# Substitutions in a nanobody against a Biomphalaria calcium-binding protein

The target is a 16 kDa calcium-binding protein-like sequence from the snail Biomphalaria, possibly one domain of the full protein.

Target sequence: MPRKTSAEWAAIFIAADRDKSGKLDEKEFKEMFVRSGVQLSDHQIKNTFNYCEGNNGDKMITFDEFMKGMTKMENLIVKLTALFKKYDKDKNGQLSKQELTEVLRACGGNYTEEEIVNILDRMDSSRDGKVSLDEFLNSIL

Starting nanobody (VHH): QVQLVESGGGLVQVGGSLRLSCVVSGSISNNSYMGWYRQAPGKRREMVADIFSEENTNYAGSVKGRFTISRDNAKKTSYLQMNNVKPEDTGVYYCRLLDRDWYWGQGTQVTVSS

Predicted complex (target, then binder):
């Protein structure tokens, strides 16, 4: 999961907006991540597009929508990382899915119980049911 | 060529207020990044605030609730309103622009006295 400042995200969008329209469609949005070297799957890119677009129906992302979405996402990653570390009592970098349920609940109303179930279902865990921080953060997309 | 000129720096008492301005010369697009950064002696330059629209601003935790960034696109100007200043706000304040390329201003000194 790459972390970037708002200035870095702004630079990525502005470079992708070649005609200076201030808007990207889904194809241009995908190309933006490929060109910038941000490693996301096609599924993650689609989920990020929908997150930023906010279901306004025009299937375009403005600069303002992108910056709001990425800023919220970066803030969420910081909060979840801190909670993960708080629950990682033995500091081995791994939590059970049950512990991750508590992390998501502690995230202050950001997730419904249904969303928590869906997030946990997406996670790859080791044979012992443990999930690393990186695996956890990748599932949030 | 694009140039950024900061103004409004100076001496301000603890708890006081100061307003910084950054005027952009040349052409800028409507979809540009504007920000304010600061550098205390011996420290790295750090982001203080940035703005993409009136509804989309970000602040460093140390200044949140005390500082307000705004922009006037007609005047090609960004502003940093500094309220309830503290000694740790002392430093050189730089405006920053991204419009195809990155630009920095030359900086304006803010000194907070007790």
């Amino acid at each position: 999961m790459p972390r970037k400042t708002s200035a870095e995200w702004a630079a990525i969008f502005i470079a992708a907006d070649r005609d200076k329209s201030g808007k990207l469609d889904e194809k241009e949005f995908k190309e933006m991540f490929v060109r910038s070297g941000v490693q996301l799957s096609d599924h993650q890119i689609k989920n990020t597009f929908n997150y930023c677009e906010g279901n306004n129906g025009d299937k375009m992302i403005t600069f303002d929508e992108f910056m709001k979405g990425m800023t919220k996402m970066e803030n969420l990653i910081v909060k979840l990382t801190a909670l993960f570390k708080k629950y990682d009592k033995d500091k081995n970098g791994q939590l059970s899915k049950q512990e991750l349920t508590e992390v998501l609940r502690a995230c202050g109303g950001n997730y419904t119980e249904e969303e928590i179930v869906n997030i946990l279902d997406r996670m790859d865990s080791s044979r012992d049911g443990k999930v690393s921080l990186d695996e956890f953060l990748n599932s949030i997309l | 060529q694009v140039q950024l000129v900061e103004s409004g720096g100076g001496l301000v008492q603890v708890g006081g207020s100061l307003r910084l301005s950054c005027v952009v010369s040349g052409s800028i697009s409507n979809n540009s990044y504007m920000g304010w950064y600061r550098q205390a002696p011996g420290k790295r330059r750090e982001m203080v605030a940035d703005i993409f629209s009136e509804e989309n601003t970000n602040y460093a935790g140390s200044v949140k609730g005390r500082f307000t960034i705004s922009r006037d696109n007609a005047k090609k100007t960004s502003y940093l309103q500094m309220n309830n200043v503290k000694p740790e706000d002392t430093g050189v304040y730089y405006c920053r622009l991204l419009d195809r390329d990155w630009y920095w201003g030359q900086g304006t000194q803010v000194t907070v006295s007790s």

The site spans two helical stretches of the target, Ser6 to Ile14 and Phe63 to Thr71, and a loop carrying Asp17, Lys20, Ser21 and Gly22. Nanobody positions are numbered sequentially, not by an antibody scheme.

Every structure and binding outcome here is computed, not measured. Each mutant is built on and compared with the reference, the best design up to that point.

## N31M/N56G

Once N31M/N56G is in the sequence, predicted affinity is lower. In the reference, CDR1 Asn31 only grazes the target's loop, while CDR2 Asn56 hydrogen-bonds to the target's Asp64 and rests against Lys68. Glycine gives up that side chain, and methionine replaces a small amide with a flexible hydrophobe. The mutant has no reliable pose, so the responsible substitution is unclear.

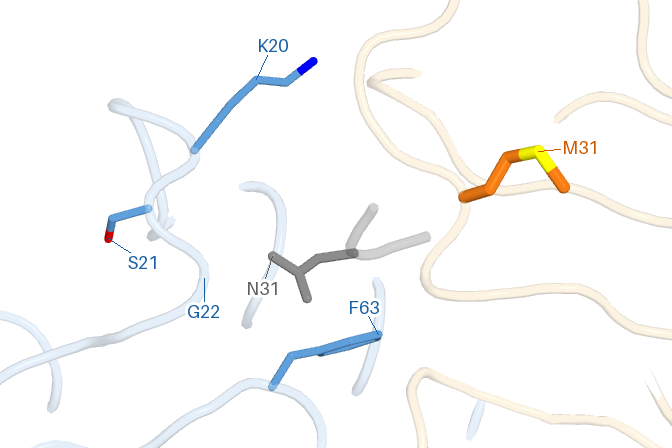
N31M overlaid on the reference pose near target Lys20, Ser21, Gly22 and Phe63, with the old side chain gray, the new one orange and target residues blue. Throughout, dashed lines are the polar contacts of just the one model drawn; the discussion ignores those that don't recur across predictions.

## Y33E/F52Y

In the Y33E/F52Y mutant, the predicted interaction is greatly weakened. The binder's Tyr33 normally lies on the target's Ala7 and Ala10, and its Phe52 meets Ser6, Phe63 and Met67. Both substitutions bring polar groups to a largely nonpolar surface, where shedding water may be costly. No dependable pose emerges to confirm this.

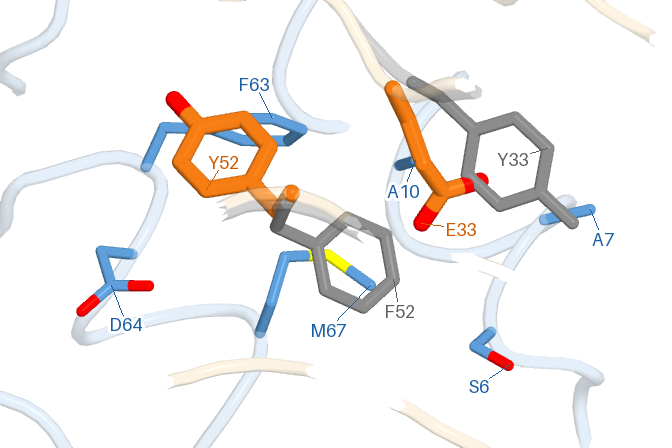
Y33E/F52Y overlaid on the reference pose, with target Ala7, Ala10, Phe63 and Met67.

## N31M/Y33V

Mutant N31M/Y33V, modelled against the target: a large loss in affinity. Its placement is uncertain. Valine keeps binder position 33 nonpolar but probably cannot cover the target's Ala7 and Ala10 as a ring does. Met31 is present again, so the loss cannot be assigned to valine alone.

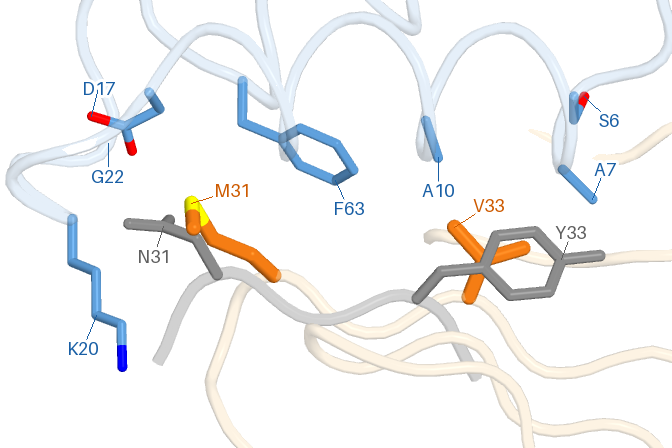
N31M/Y33V with target Ala7, Ala10, Lys20 and Phe63.

## F52Y/R96T

As long as F52Y/R96T is included, the binder is expected to fall far behind the reference. The binder's Arg96, in CDR3, only brushes the target's Ala7, and threonine shortens it and removes its charge. With no settled pose the cause is open, but this second loss with Tyr52 suggests that a hydroxyl fits poorly beside the target's Phe63 and Met67.

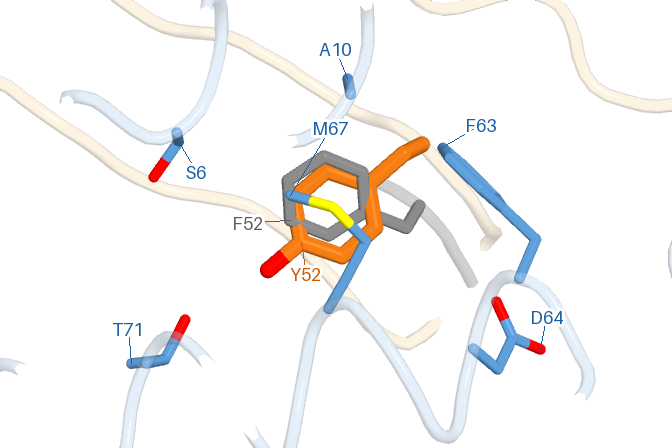
F52Y with target Ser6, Phe63, Asp64 and Met67.

## N31A/R100F

Here is the result for N31A/R100F: it is predicted to bind much worse. The binder's Arg100 sits near the target's Lys20, so phenylalanine should relieve a like-charge pairing, while alanine trims the lightly engaged Asn31. The reference contacts do not explain the loss, and the mutant cannot be placed reliably.

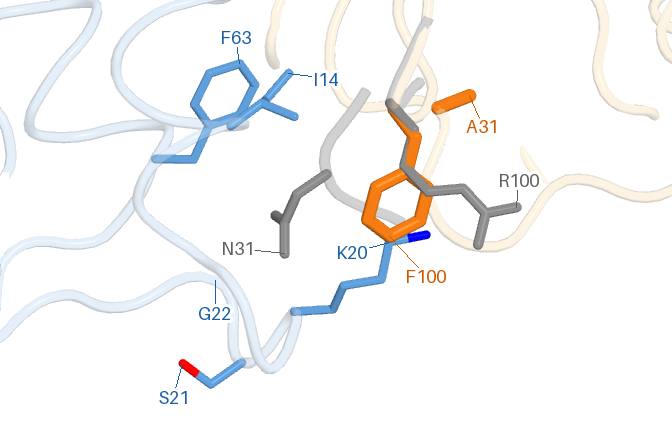
N31A/R100F overlaid on the reference pose, with target Ile14, Lys20, Gly22 and Phe63.

## F52L/R96K

Think of F52L/R96K as a major downgrade to predicted binding. Lysine preserves the charge at binder position 96 and leucine keeps position 52 hydrophobic, yet no convincing pose remains. The flat ring of Phe52 may matter against the target's Phe63 and Met67, although the loss of arginine could also contribute.

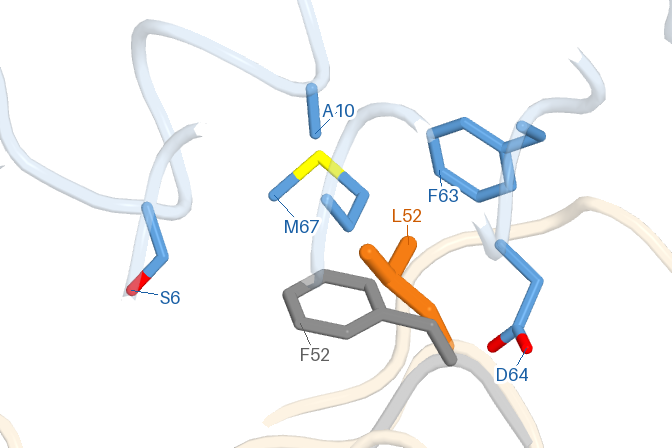
F52L overlaid on the reference pose, with target Ser6, Phe63 and Met67.

## S29I/E55S

With S29I/E55S in the sequence, computed affinity is higher. The binder's Glu55 only skims the target's Lys68 despite their opposite charges, whereas the shorter Ser55 hydrogen-bonds to it. Ile29 makes no persistent contact, where serine lightly touched the target's Lys20.

Elsewhere, the binder's Asn31 settles on target Gly22, and its Arg100 hydrogen-bonds to the backbone of target Arg18. The gain belongs to the pair, and this mutant becomes the reference.

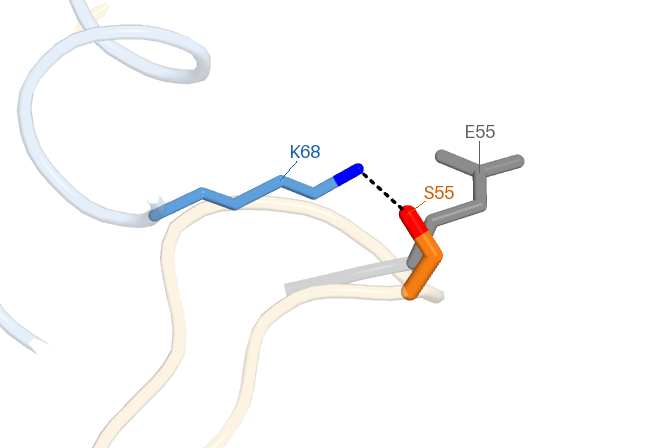
E55S with target Lys68.

## D50L/N58E

In the D50L/N58E mutant, the modelled interaction is much weaker. Leucine cannot make the hydrogen bond that the binder's Asp50 forms with the target's Ser6. Glutamate adds charge at binder position 58, previously at the fringe of target Ser6 and Thr71. Either could disturb this polar edge, but the pose is too uncertain to say.

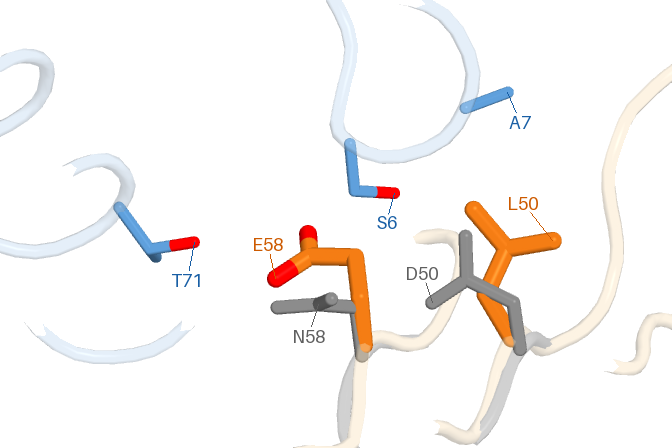
D50L/N58E overlaid on the reference pose, with target Ser6, Ala7 and Thr71.

## S32Y/N56E

Mutant S32Y/N56E, set against the target: a steep drop in predicted affinity. The binder's Ser32 has only glancing contact with the target's Ile14 and Phe63, and may lack room for a ring. Glu56 replaces a hydrogen-bond partner of target Asp64 with a like charge. Both explanations are inferences, since no trustworthy pose results.

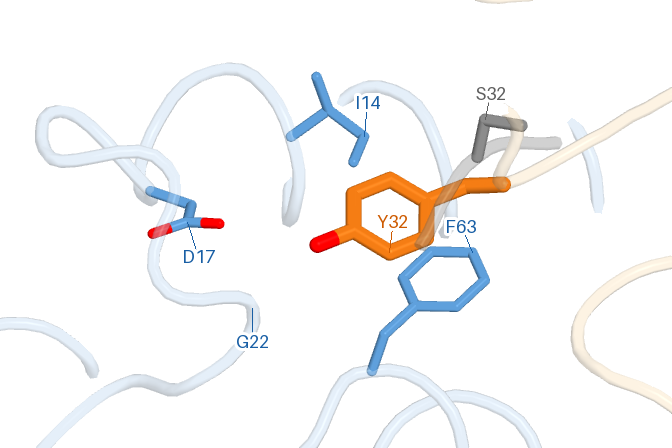
S32Y with target Ile14, Asp17, Gly22 and Phe63.

## Y33A/N56D

While it carries Y33A/N56D, the binder is expected to underperform the reference badly. Alanine removes the ring covering the target's Ala7 and Ala10. Aspartate keeps the shape of the binder's Asn56 but exchanges its donor group for a negative charge, which probably repels target Asp64. The mutant's position on the target is again unresolved.

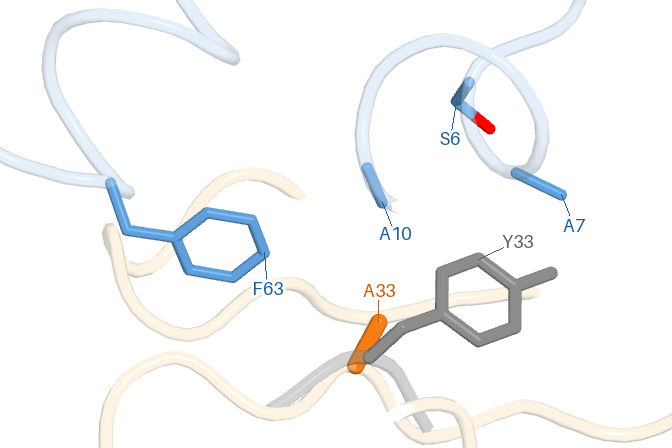
Y33A overlaid on the reference pose, with target Ser6, Ala7, Ala10 and Phe63.

## N31Y/L98V

The N31Y/L98V mutant is predicted to bind the target better. Where the binder's Asn31 rested only on target Gly22, Tyr31 lies among Phe13, Ile14, Lys20, Gly22 and Phe63 and hydrogen-bonds to Asp17. Tyrosine seems well suited to this hollow, offering a ring to its nonpolar walls and a hydroxyl to its acid. In CDR3, Val98 keeps leucine's contact with target Ala11 but gives up Ile14.

The binder's Ile29 now reaches target Ile14 and Lys20, and its Tyr33 reaches Ser6. The hydrogen bonds from binder Asp50, Ser55 and Arg100 disappear, so the gain does not depend on keeping them. Both substitutions carry forward into the new reference.

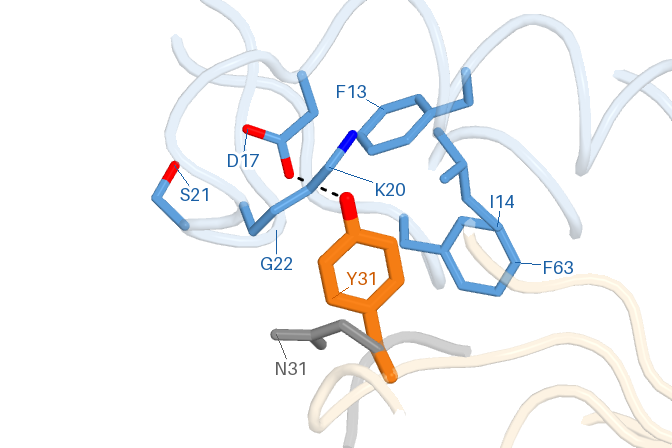
N31Y with target Phe13, Ile14, Asp17, Lys20, Gly22 and Phe63.

## S32N/F52V

S32N/F52V amounts to a large downgrade in computed binding. Binder position 32 has no lasting target contact as either serine or asparagine. Val52 still meets the target's Phe63 and Met67 and adds Asp64, but loses Ser6.

The binder's Val98 picks up target Ala10, while its Ile29 leaves Ile14 and its Asn56 loses a hydrogen bond to the Asp64 backbone. Valine may touch much the same patch as phenylalanine while filling it less well.

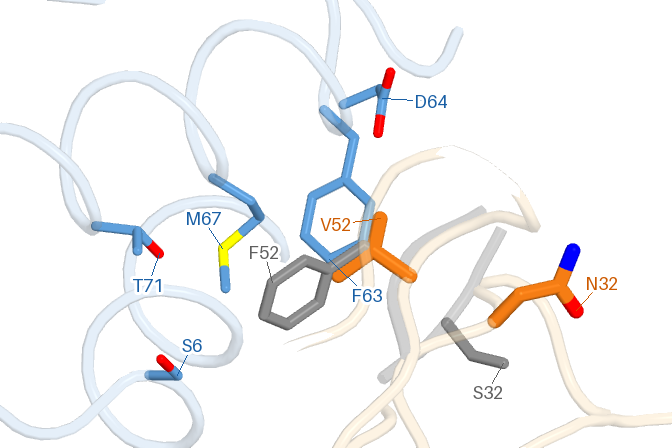
S32N/F52V with target Ser6, Phe63, Asp64 and Met67.

## D99N/D101R

Once D99N/D101R is introduced, predicted affinity is far lower. The binder's Asp99 hardly reaches the target's Ile14, and its Asp101 has no stable contact, so direct contacts do not explain this. The mutant lacks a credible pose. Removing both acids and adding an arginine might reshape CDR3 or put too much positive charge near target Lys20.

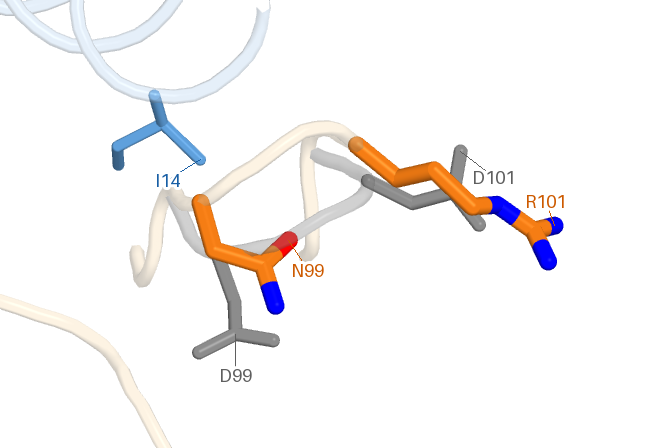
D99N/D101R overlaid on the reference pose, with target Ile14.

## Y31N/S55Y

In the Y31N/S55Y mutant, the computed interaction is weakened. Back as asparagine, binder position 31 loses its hydrogen bond to the target's Asp17 and merely grazes Ile14, Gly22 and Phe63. Tyr55 finds no steady partner, where serine brushed target Lys68.

The binder's Ile29 also lets go of target Ile14 and Lys20. New hydrogen bonds from its Arg100 to the backbone of target Ile14, Asp17 and Arg18 do not make up the difference. This supports a role for Tyr31, although Tyr55 may share in the loss.

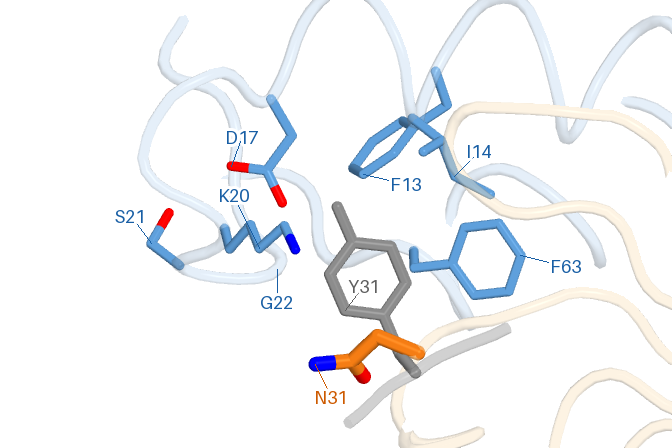
Y31N with target Phe13, Ile14, Asp17, Lys20, Gly22 and Phe63.

## N56G/W102G

Mutant N56G/W102G, modelled against the target: a gain in affinity. Gly56 gives up asparagine's hydrogen bonds to the target's Asp64 and only skirts that residue and Lys68. Gly102 abandons tryptophan's contacts with target Ala7, Glu8 and Ala11.

In exchange, the binder's Phe52 moves off target Ser6 and onto Asp64 and Lys68, and its Ser53 fits against Asp64. Removing bulk may let CDR2 sit closer to this helix. N56G accompanied a predicted loss when paired with N31M, so its effect may depend on context, or W102G may drive the gain. This mutant becomes the reference.

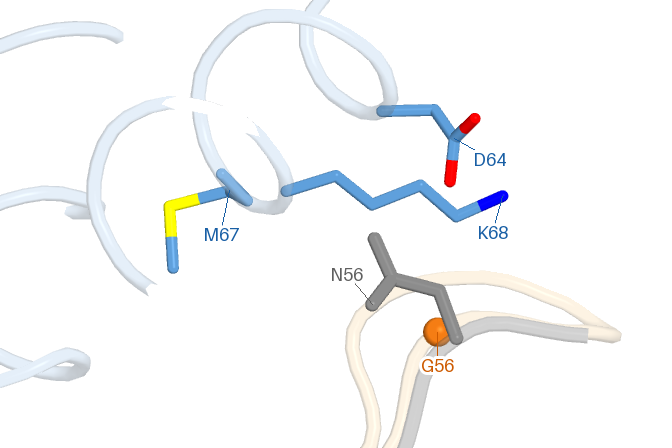
N56G with target Asp64, Met67 and Lys68.

## S53A/D99G

As long as S53A/D99G is present, the binder is predicted to trail the reference by a wide margin. Alanine removes the hydroxyl of the binder's Ser53, which hydrogen-bonds to the target's Asp64, a link that may matter more without Asn56. Glycine replaces the barely engaged Asp99 and could loosen CDR3. No firm pose is available to separate these effects.

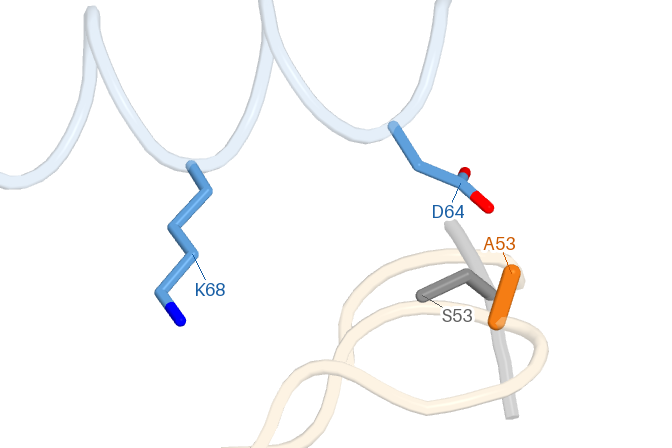
S53A with target Asp64 and Lys68.

## Y31F/F52L

As for Y31F/F52L, it is expected to bind much worse. Phe31 keeps the ring but cannot hydrogen-bond to the target's Asp17. Leu52 replaces the ring lying across target Phe63, Asp64, Met67 and Lys68. The pose is unreliable, and because F52L also appeared in an earlier large loss, the value of the Tyr31 hydroxyl alone remains unknown.

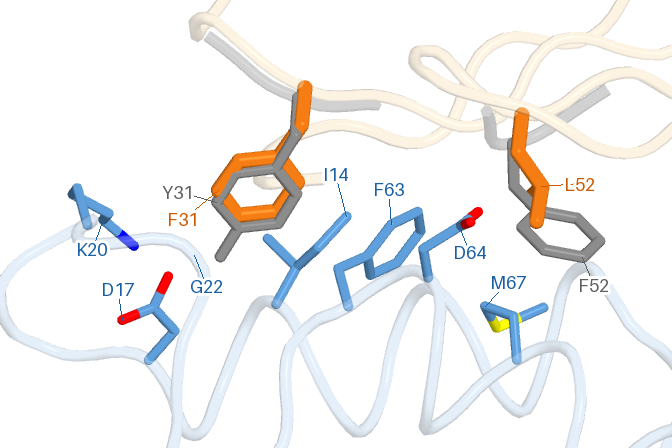
Y31F/F52L with target Ile14, Asp17, Phe63, Asp64 and Met67.

## The resulting design

The best design is S29I/N31Y/E55S/N56G/L98V/W102G. Its predicted binding is far better than that of the starting nanobody, with moderate confidence in the modelled interface.

Final sequence: QVQLVESGGGLVQVGGSLRLSCVVSGSIINYSYMGWYRQAPGKRREMVADIFSESGTNYAGSVKGRFTISRDNAKKTSYLQMNNVKPEDTGVYYCRLVDRDGYWGQGTQVTVSS

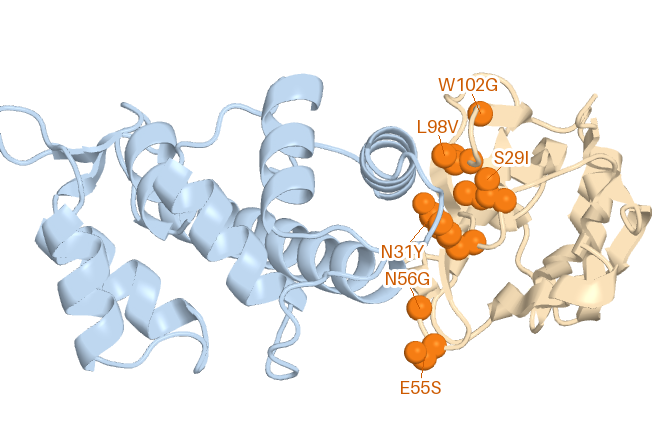
The whole final complex, with the target pale blue, the binder pale orange and side chains that differ from the start as orange spheres.

## What the target wants from a binder

The predictions favor aromatic side chains at binder positions 31, 33 and 52. Tyr31 fills the hollow by the target's Phe13, Ile14 and Phe63 and hydrogen-bonds to Asp17. Tyr33 covers target Ser6, Ala7 and Ala10, and Phe52 spans target Phe63, Asp64, Met67 and Lys68. Nonpolar support comes from binder Ile29, on target Ile14 and Lys20, and binder Val98, on target Ala7, Ala10 and Ala11.

Around this core, the models favor small polar residues: the binder's Ser53, Ser55 and Asn58 hydrogen-bond to the target's Asp64, Lys68 and Ser6, respectively. The binder's Arg96 and Arg100 rest on target Ala7 and Lys20, and glycines at binder positions 56 and 102 are favored together.

The predictions argue against replacing the binder's Tyr33 or Phe52, even with tyrosine at 52, and against placing an acid at position 56 beside target Asp64. Mutants that enlarge binder Ser32 or alter Arg96 or Asp99 also fare poorly, despite the light contacts there. Because all substitutions come in pairs, these preferences are inferred from recurring patterns and modelled contacts, and none is established for a single residue.